Side-chain substitutions in an antibody Fv directed at a bacterial GIY-YIG domain-containing protein

The target, a bacterial GIY-YIG domain-containing protein, is represented by this sequence: MEEFEKIYNTGWSNWKSFPDPRKGDYLIAPLGSGVYQLRNTKCDKYVLFGTGKHLAHRMTSLLPKPFGAGTRNNEDKRRYILNNLQDIEYRTISFIDSNDAKRFESYIKSVEQYLFNT

The starting antibody Fv has these variable domains: VH: EVQLVQSGAEVKKPGASVKVSCKASGYTSTIYVAHWVRQAPGQGLEWIGYIITYSGSTTYRRKFQGRVTMTADTSTSTVYMELSSLRSEDTAVYYCARGENPFSPSSPFDYWGQGTLVTVSS VL: DVQVTQSPSSLSASVGDRVTITCRSSQSDLELGIIFPLSWYLHKPGKAPQLLIYEISDRASGVPDRFSGSGSGTDFTLTISSLQPEDFATYYCQQPGEGGITFGQGTKVEIK

In silico complex, binder last:
């Protein structure tokens, strides 16, 4: 619990602009397990977060076609990101143990509000 | 701020073992990932492995599997690397390292110990 | 294990020169829109390595802005825009992979 507060405050990568790989910008994502978080800098709100054992692959569902191919449940999220792309930033935390990423997910839900709850 | 202080230089004969210590400050006792890296004379940096201090879990480069043992003592914030069956090519400076994210092996190494010279000679 | 190949293995340069060092990684997921993080370190004999660049292009704390990093696909570049006397050292790139951490072979930057 106390450790997760420290991780949240100091463990994130720098914020990066959400990429458009069609224009030569790529998603910088760590191998393995982790969490990601998106924000909209224009309205100063968190958009969504996600976790996964394969974080990089998890994040690709949010990219524009042909790179991103999501389920129907992700269409609203991807559409929001693409419509606001120049204002969307992302950051990541990698975890060696996917169970730690999963436990950290509960902490994130307790401390931040998101436009898309998943 | 994290500081990493290693044990002093060692001279060993072939076939012996060496145990190098690395004492850290400024991190909590619940989660910690520490890496070991070496540099032999005239060679580049070579990653050896890491330990997760809270669980004792280790991952070693395959080349070292069976000869290296990493352990931790969380009560003293100290990690250890023991290398057995020493050979002359194990002569190197051994470094401990970690990043800002103590939970991630992919975190860049911005905290390094001062290095420990291990010399293996007949 | 990921392979990371640096070039050149060494170079000679004068103070004030622009220096470029490259690394090529054996891992990528470009067709998925992903590149993986890569770091750069400076190392002088008798001293601990020093982190310069992480996540391809982010400078570590206290690193002068003459150091910059970039990457495209599997090719990554460290650039020193105007070499200073303290910059003569060996440089290493580093990338995590499934089998652990891999360093490049190193590039020794020597005074001409």
């Amino acid at each position: 619990m106390e450790e997760f507060e420290k991780i949240y405050n100091t463990g994130w990568s720098n914020w990066k602009s959400f990429p458009d790989p069609r224009k030569g910008d790529y998603l910088i994502a760590p191998l393995g397990s982790g969490v990601y978080q998106l924000r909209n800098t224009k309205c100063d709100k968190y958009v969504l977060f996600g976790t996964g054992k394969h974080l990089a692959h998890r994040m690709t569902s949010l990219l524009p076609k042909p790179f991103g191919a999501g389920t129907r449940n992700n269409e609203d999220k991807r559409r929001y990101i693409l419509n606001n792309l120049q204002d969307i930033e992302y950051r990541t935390i990698s975890f060696i143990d996917s169970n730690d990423a999963k436990r950290f997910e509960s902490y994130i839900k307790s401390v931040e509000q998101y436009l898309f709850n998943t | 701020e994290v500081q990493l202080v290693q044990s002093g230089a060692e001279v060993k004969k072939p076939g012996a073992s060496v145990k190098v210590s690395c004492k850290a400050s400024g991190y909590t006792s619940t989660i910690y990932v520490a890496h070991w890296v070496r540099q032999a004379p005239g060679q580049g940096l070579e990653w050896i492995g890491y330990i997760i201090t809270y669980s004792g879990s280790t991952t070693y480069r395959r080349k070292f599997q069976g000869r290296v043992t990493m352990t931790a003592d969380t009560s003293t914030s100290t990690v250890y690397m023991e290398l057995s069956s020493l050979r002359s090519e194990d002569t190197a400076v051994y470094y401990c390292a970690r990043g800002e994210n103590p939970f991630s092996p992919s975190s860049p190494f911005d905290y390094w110990g001062q290095g420990t010279l291990v010399t293996v000679s007949s | 294990d990921v392979q990371v190949t640096q070039s050149p293995s060494s170079l000679s340069a004068s103070v004030g020169d622009r220096v470029t060092i490259t690394c090529r990684s054996s891992q990528s997921d470009l067709e998925l829109g992903i590149i993986f993080p890569l770091s750069w370190y400076l190392h002088k004999p008798g001293k601990a390595p020093q982190l310069l660049i992480y996540e391809i292009s982010d400078r570590a704390s206290g690193v002068p802005d003459r150091f910059s990093g970039s990457g495209s696909g599997t090719d990554f570049t460290l650039t020193i825009s105007s070499l200073q006397p303290e910059d003569f050292a060996t440089y290493y790139c580093q990338q995590p992979g499934e089998g652990g951490i891999t360093f490049g072979q190193g590039t020794k930057v020597e005074i001409k």

Numbering is sequential along each chain. Antibody residues are marked HC (heavy chain) or LC (light chain), and unmarked residues belong to the target. All structures and binding effects described here, however reasonable they look, are computed rather than measured.

The site has two main parts. In one, LC CDR1 lies along the target loop from Tyr26 to Leu31, making backbone hydrogen bonds with Leu27 and Ala29, and reaches the helix bearing His57. Nearby, LC CDR2 and the adjoining framework meet Asn14 and Lys16. In the other, HC CDR2 and CDR3 gather around Ser94, Phe95 and Ile96.

The first mutant carries HC E100Q and LC L32R. Predicted binding is improved, and it becomes the template, the best design so far and the basis for further substitutions. LC Leu32 only grazes His57, Thr60, Leu63 and Phe67, whereas the long arginine side chain settles against His57. Neither residue at HC 100 makes a lasting target contact. Both substitutions make the Fv more positive, so packing or charge could be responsible, and their effects cannot be separated.

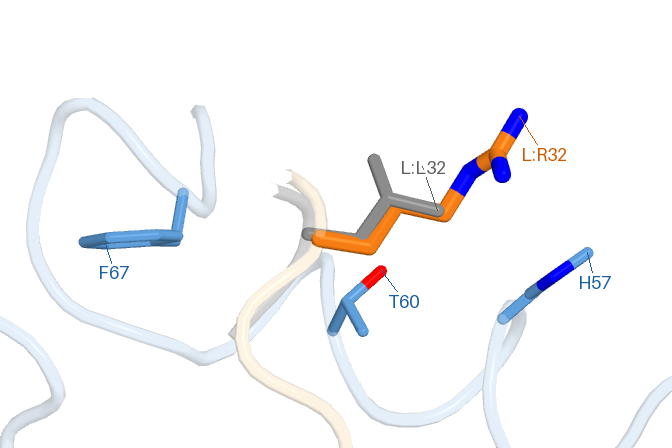
LC L32R is shown with the old side chain in gray, the new one in orange, and target His57, Thr60 and Phe67 in blue. Dashes in these pictures mark polar contacts in a single prediction; the description keeps to bonds found in a majority of the models.

The mutant LC F36M/P37L ranks worse and is set aside. Methionine keeps the contact of LC Phe36 with Leu31, but leucine at LC 37 lies against Ile28 and Ala29, where proline meets Ala29 and Pro30. LC Ile34 gains contact with Leu27, while LC Ile35 loses its backbone hydrogen bond to Ala29 and HC Tyr50 leaves Ile96. Replacing a ring and a rigid proline with flexible side chains may disturb the alignment of the paired loops.

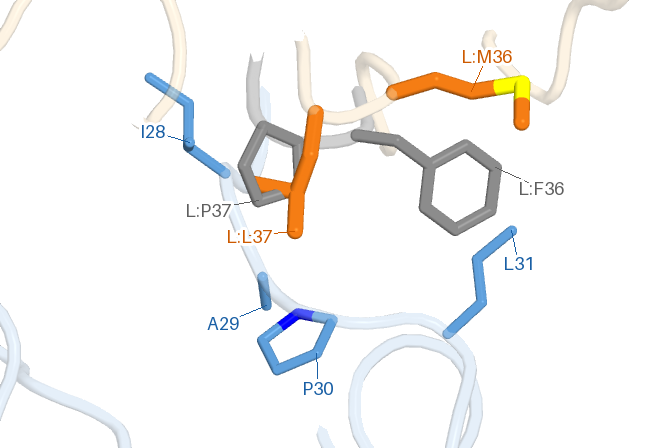
LC F36M/P37L is shown with target Ile28, Ala29, Pro30 and Leu31.

With LC I35V/E55M, predicted binding is essentially unchanged, and the template stays. Valine, beta-branched like isoleucine, preserves the packing against Tyr26 and Ile28 and the backbone hydrogen bonds. LC Met55 rests against Lys16 and Ile28, which the template's glutamate only brushes, while HC Phe103 loses contact with Asp100. A slightly smaller branched residue appears sufficient at LC 35.

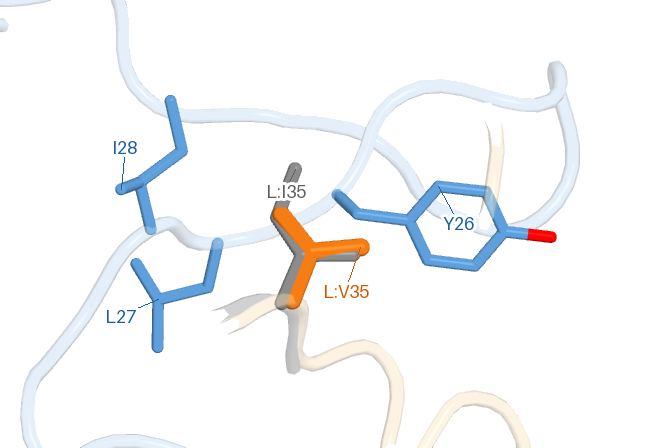
LC I35V is shown beside target Tyr26, Leu27 and Ile28.

The single substitution LC I35Y is predicted to be damaging and is not kept. Tyrosine retains the backbone hydrogen bonds to Leu27 and Ala29 and still touches Tyr26, but no longer meets Ile28. Taken with the valine result, this suggests that a compact aliphatic group fits along the target loop better than a long aromatic one.

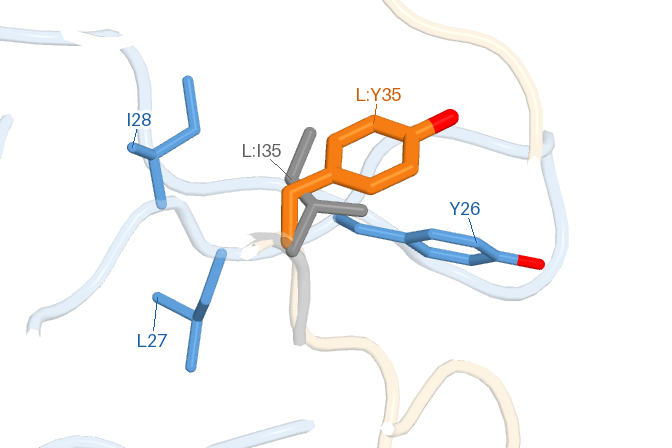
LC I35Y is shown beside target Tyr26, Leu27 and Ile28.

HC Y54R/F103M is predicted to be tolerated, without displacing the template. HC Tyr54 has no persistent contact in this template, whereas arginine forms a salt bridge with Glu3. Methionine at HC 103 keeps the contact with Ile7 and the backbone hydrogen bond to Ile96, but gives up the ring's packing against Phe95 and Asp100. A gain and a loss may cancel, or both may be small.

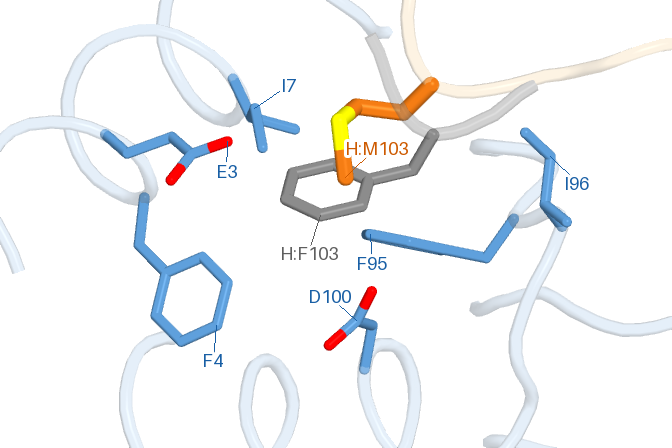
HC F103M is shown among target Glu3, Phe4, Ile7, Phe95, Ile96 and Asp100.

The mutant LC R32I/Y54P is expected to be a weaker binder and is dropped. Isoleucine still meets His57 and adds Thr60, but proline cannot make the hydrogen bond from LC Tyr54 to Asn14. LC Glu55 gains contact with Ile28, while HC Tyr50 loses Ile96 and HC Phe103 loses Phe95 and Asp100. These changes on the other chain suggest that a framework proline may shift the seating of the Fv, although its effect is not isolated.

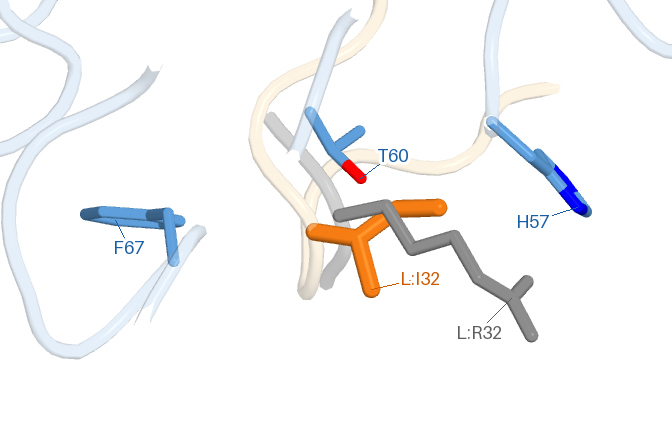
LC R32I is shown with target His57, Thr60 and Phe67.

For LC D29L/E55H, predicted binding is greatly reduced, and the template is retained. LC Asp29 hydrogen-bonds to His57; leucine lies against Ala56 and His57 but has no polar group to replace that bond. Histidine at LC 55 contacts Ser13, one of the residues that glutamate skims. Although LC Phe36 gains Ala56, LC Arg32 loses His57 and HC Phe103 loses Phe95 and Asp100. Since LC 55 accepts methionine, the missing aspartate is a plausible cause, but the histidine may also contribute.

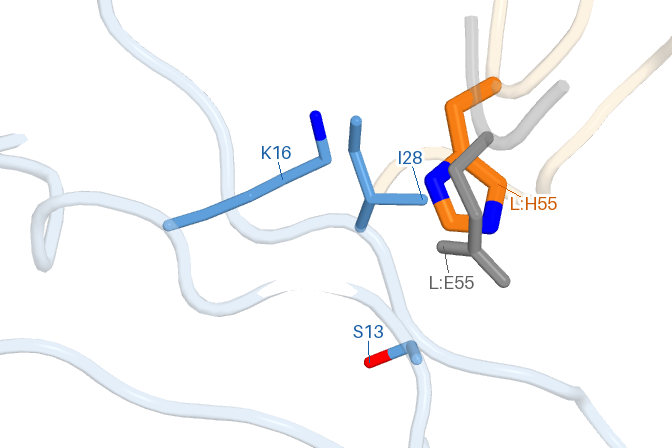
LC E55H is shown with target Ser13, Lys16 and Ile28.

LC F36Y is predicted to be advantageous, and this mutant becomes the template. Phenylalanine touches Leu31, whereas tyrosine covers both Pro30 and Leu31. Elsewhere, LC Asp58 loses its packing against Asn14. Because the substitution is made alone, the gain can be assigned to it. Aromatic rings often stack well against proline, and the broader contact with the target loop is a likely explanation.

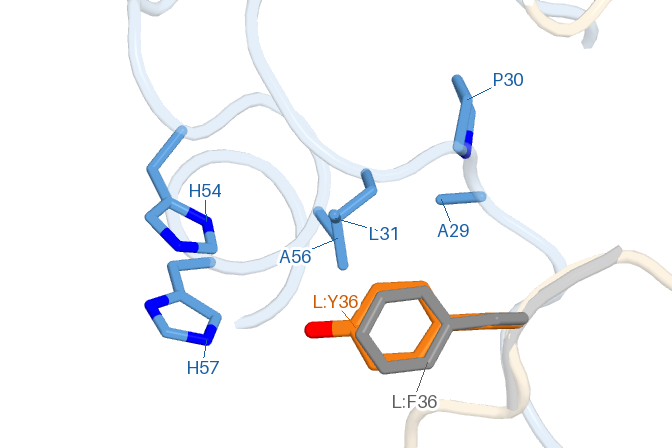
LC F36Y is shown among target Ala29, Pro30, Leu31, His54, Ala56 and His57.

The mutant LC L30A/Y54D ranks about the same as this template and is not carried forward. Alanine still touches Tyr26, as leucine does, and LC Ile35 picks up contact with Ile28, which comes and goes among these models. Aspartate at LC 54 loses the hydrogen bond to Asn14. That bond therefore seems dispensable, and its loss alone is unlikely to explain the result for LC R32I/Y54P.

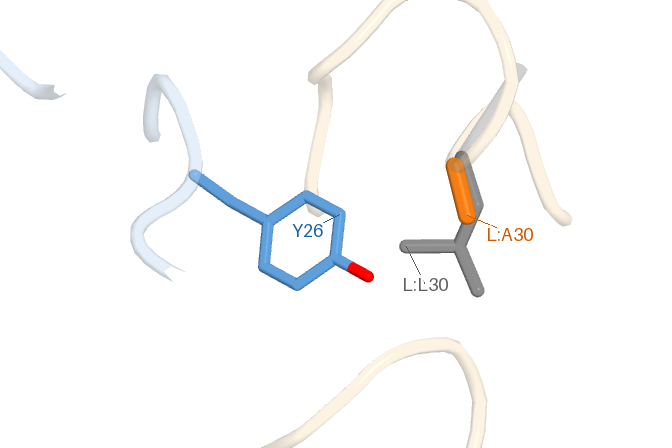
LC L30A is shown next to target Tyr26.

Combining HC I52A with LC P96A gives a mutant expected to be a stronger binder, and it becomes the template. Alanine at HC 52 scarcely reaches Ile96, against which isoleucine packs, and neither residue at LC 96 holds a target contact. The direct contacts thus do not explain the gain. However, HC Pro105 now meets Phe95 and LC Glu98 meets Leu31, so one or both substitutions may let neighboring loops settle more closely.

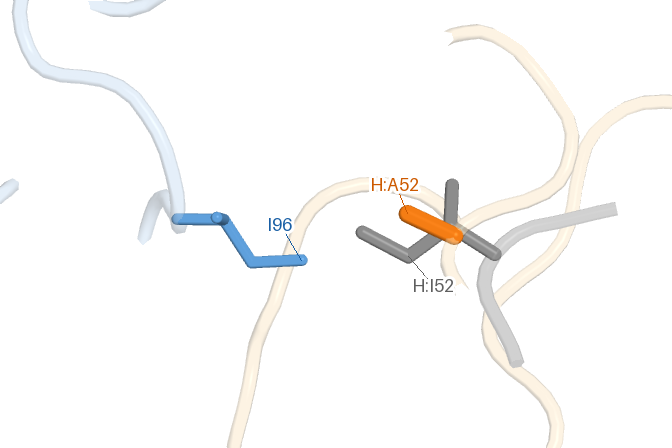
HC I52A is shown next to target Ile96.

With HC F103E and LC P37I, predicted binding is reduced, and neither is kept. Glutamate retains the Phe95 contact and the backbone hydrogen bond to Ile96, but loses the ring's packing against Glu3, Ile7 and Asp100 and brings a negative charge close to Asp100. Isoleucine at LC 37 keeps proline's contacts, adding Ile28 and a backbone hydrogen bond to Ala29. HC Asn101 switches its hydrogen bond from the backbone of Ser94 to that of Gly11, and LC Glu98 leaves Leu31. Charge repulsion is a likely cost, though replacing the proline may also matter.

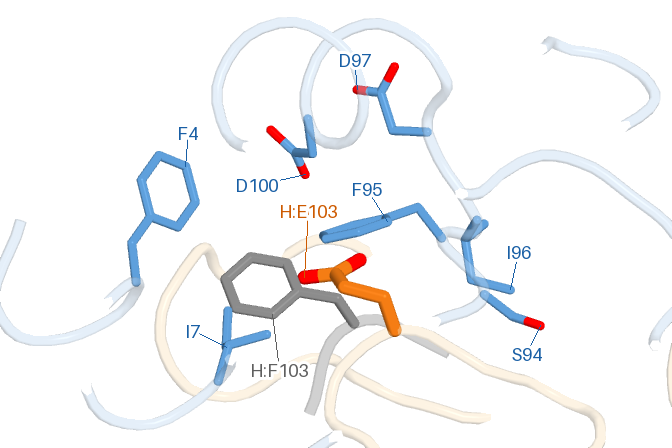
HC F103E is shown among target Phe4, Ile7, Ser94, Phe95, Ile96, Asp97 and Asp100.

The pairing of HC S57T with LC Y36R ranks worse, so the template stands. HC Ser57 makes only glancing contact with Ile96, and threonine makes none that persists. Arginine at LC 36 keeps Leu31 but loses Pro30. LC Pro37 also parts from Pro30, LC Glu98 from Leu31, and LC Asp29 loses its hydrogen bond to His57. As with methionine, a flexible chain at LC 36 seems a poor replacement for a ring, although neither is tested alone.

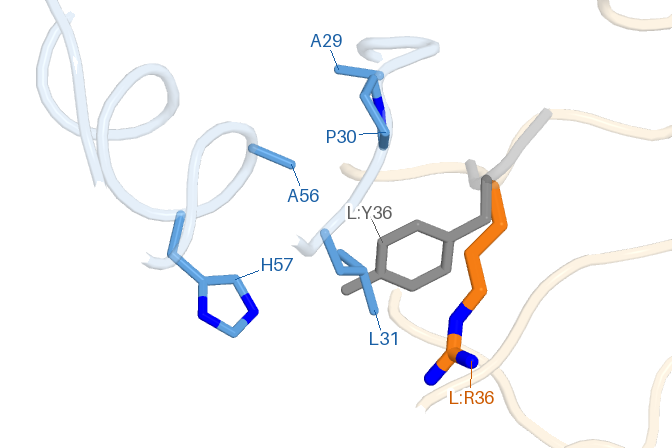
LC Y36R is shown with target Ala29, Pro30, Leu31, Ala56 and His57.

LC L30M/R32S leaves predicted binding about the same, and the template is kept. Methionine takes over leucine's contact with Tyr26. Serine only grazes His57 and its neighbors, giving up arginine's closer packing, and LC Glu98 loses Leu31. Arginine at LC 32 thus appears inessential here, a further reason for caution in crediting it with the first mutant's gain.

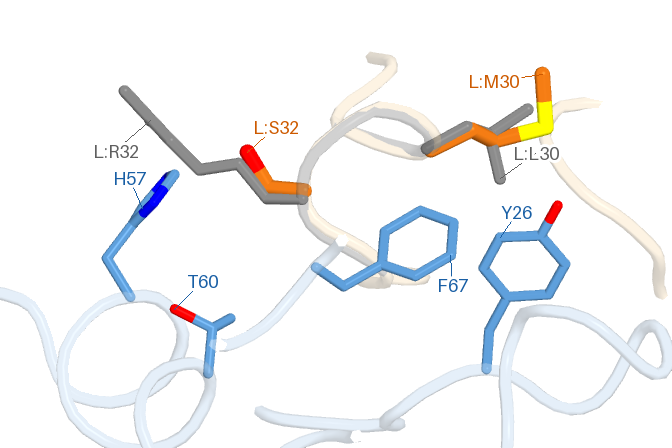
LC L30M/R32S is shown with target Tyr26, His57, Thr60 and Phe67.

HC P105N is predicted to be tolerated but offers no advantage and is not adopted. Proline lies against Ser94, Phe95 and Ile96, whereas asparagine keeps only Ile96. HC Ser104 and HC Ser106 gain hydrogen bonds to Ser94, which may compensate for the lost packing.

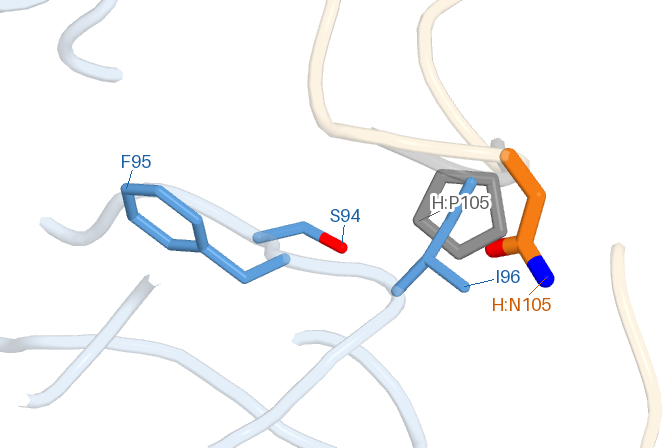
HC P105N is shown beside target Ser94, Phe95 and Ile96.

The best design of the series carries HC I52A/E100Q and LC L32R/F36Y/P96A. It ranks far better than the starting Fv, and its interface is predicted with confidence. Its sequence is: VH: EVQLVQSGAEVKKPGASVKVSCKASGYTSTIYVAHWVRQAPGQGLEWIGYIATYSGSTTYRRKFQGRVTMTADTSTSTVYMELSSLRSEDTAVYYCARGQNPFSPSSPFDYWGQGTLVTVSS VL: DVQVTQSPSSLSASVGDRVTITCRSSQSDLERGIIYPLSWYLHKPGKAPQLLIYEISDRASGVPDRFSGSGSGTDFTLTISSLQPEDFATYYCQQAGEGGITFGQGTKVEIK

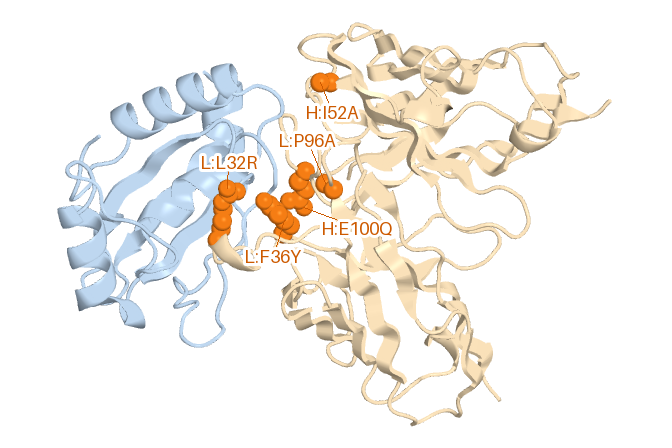
The whole final complex is shown with the target in pale blue, the Fv in pale orange, and side chains that differ from the start as orange spheres.

Against this target, the predictions favor an LC CDR1 that pairs its backbone with Leu27 and Ala29 and presents a compact branched residue at LC 35, tyrosine at LC 36 and proline at LC 37. The tyrosine, resting on Pro30 and Leu31, is the only gain traced to a single substitution. Paired substitutions also support keeping LC Asp29 as a hydrogen-bond partner for His57. In the heavy chain, the predictions favor a large nonpolar residue at HC 103, packed against Ile7 with its backbone bonded to Ile96. Alanines at HC 52 and LC 96 are favored as a pair, as are HC Gln100 and LC Arg32.

There is more latitude at LC 30 and HC 105, and some at LC 32, LC 54 and LC 55. The predictions argue against tyrosine at LC 35 and, less certainly because the substitutions come in pairs, against a nonpolar residue at LC 29, flexible chains at LC 36, replacement of LC Pro37, proline at LC 54, histidine at LC 55, and a negative charge at HC 103 beside the target's Asp100.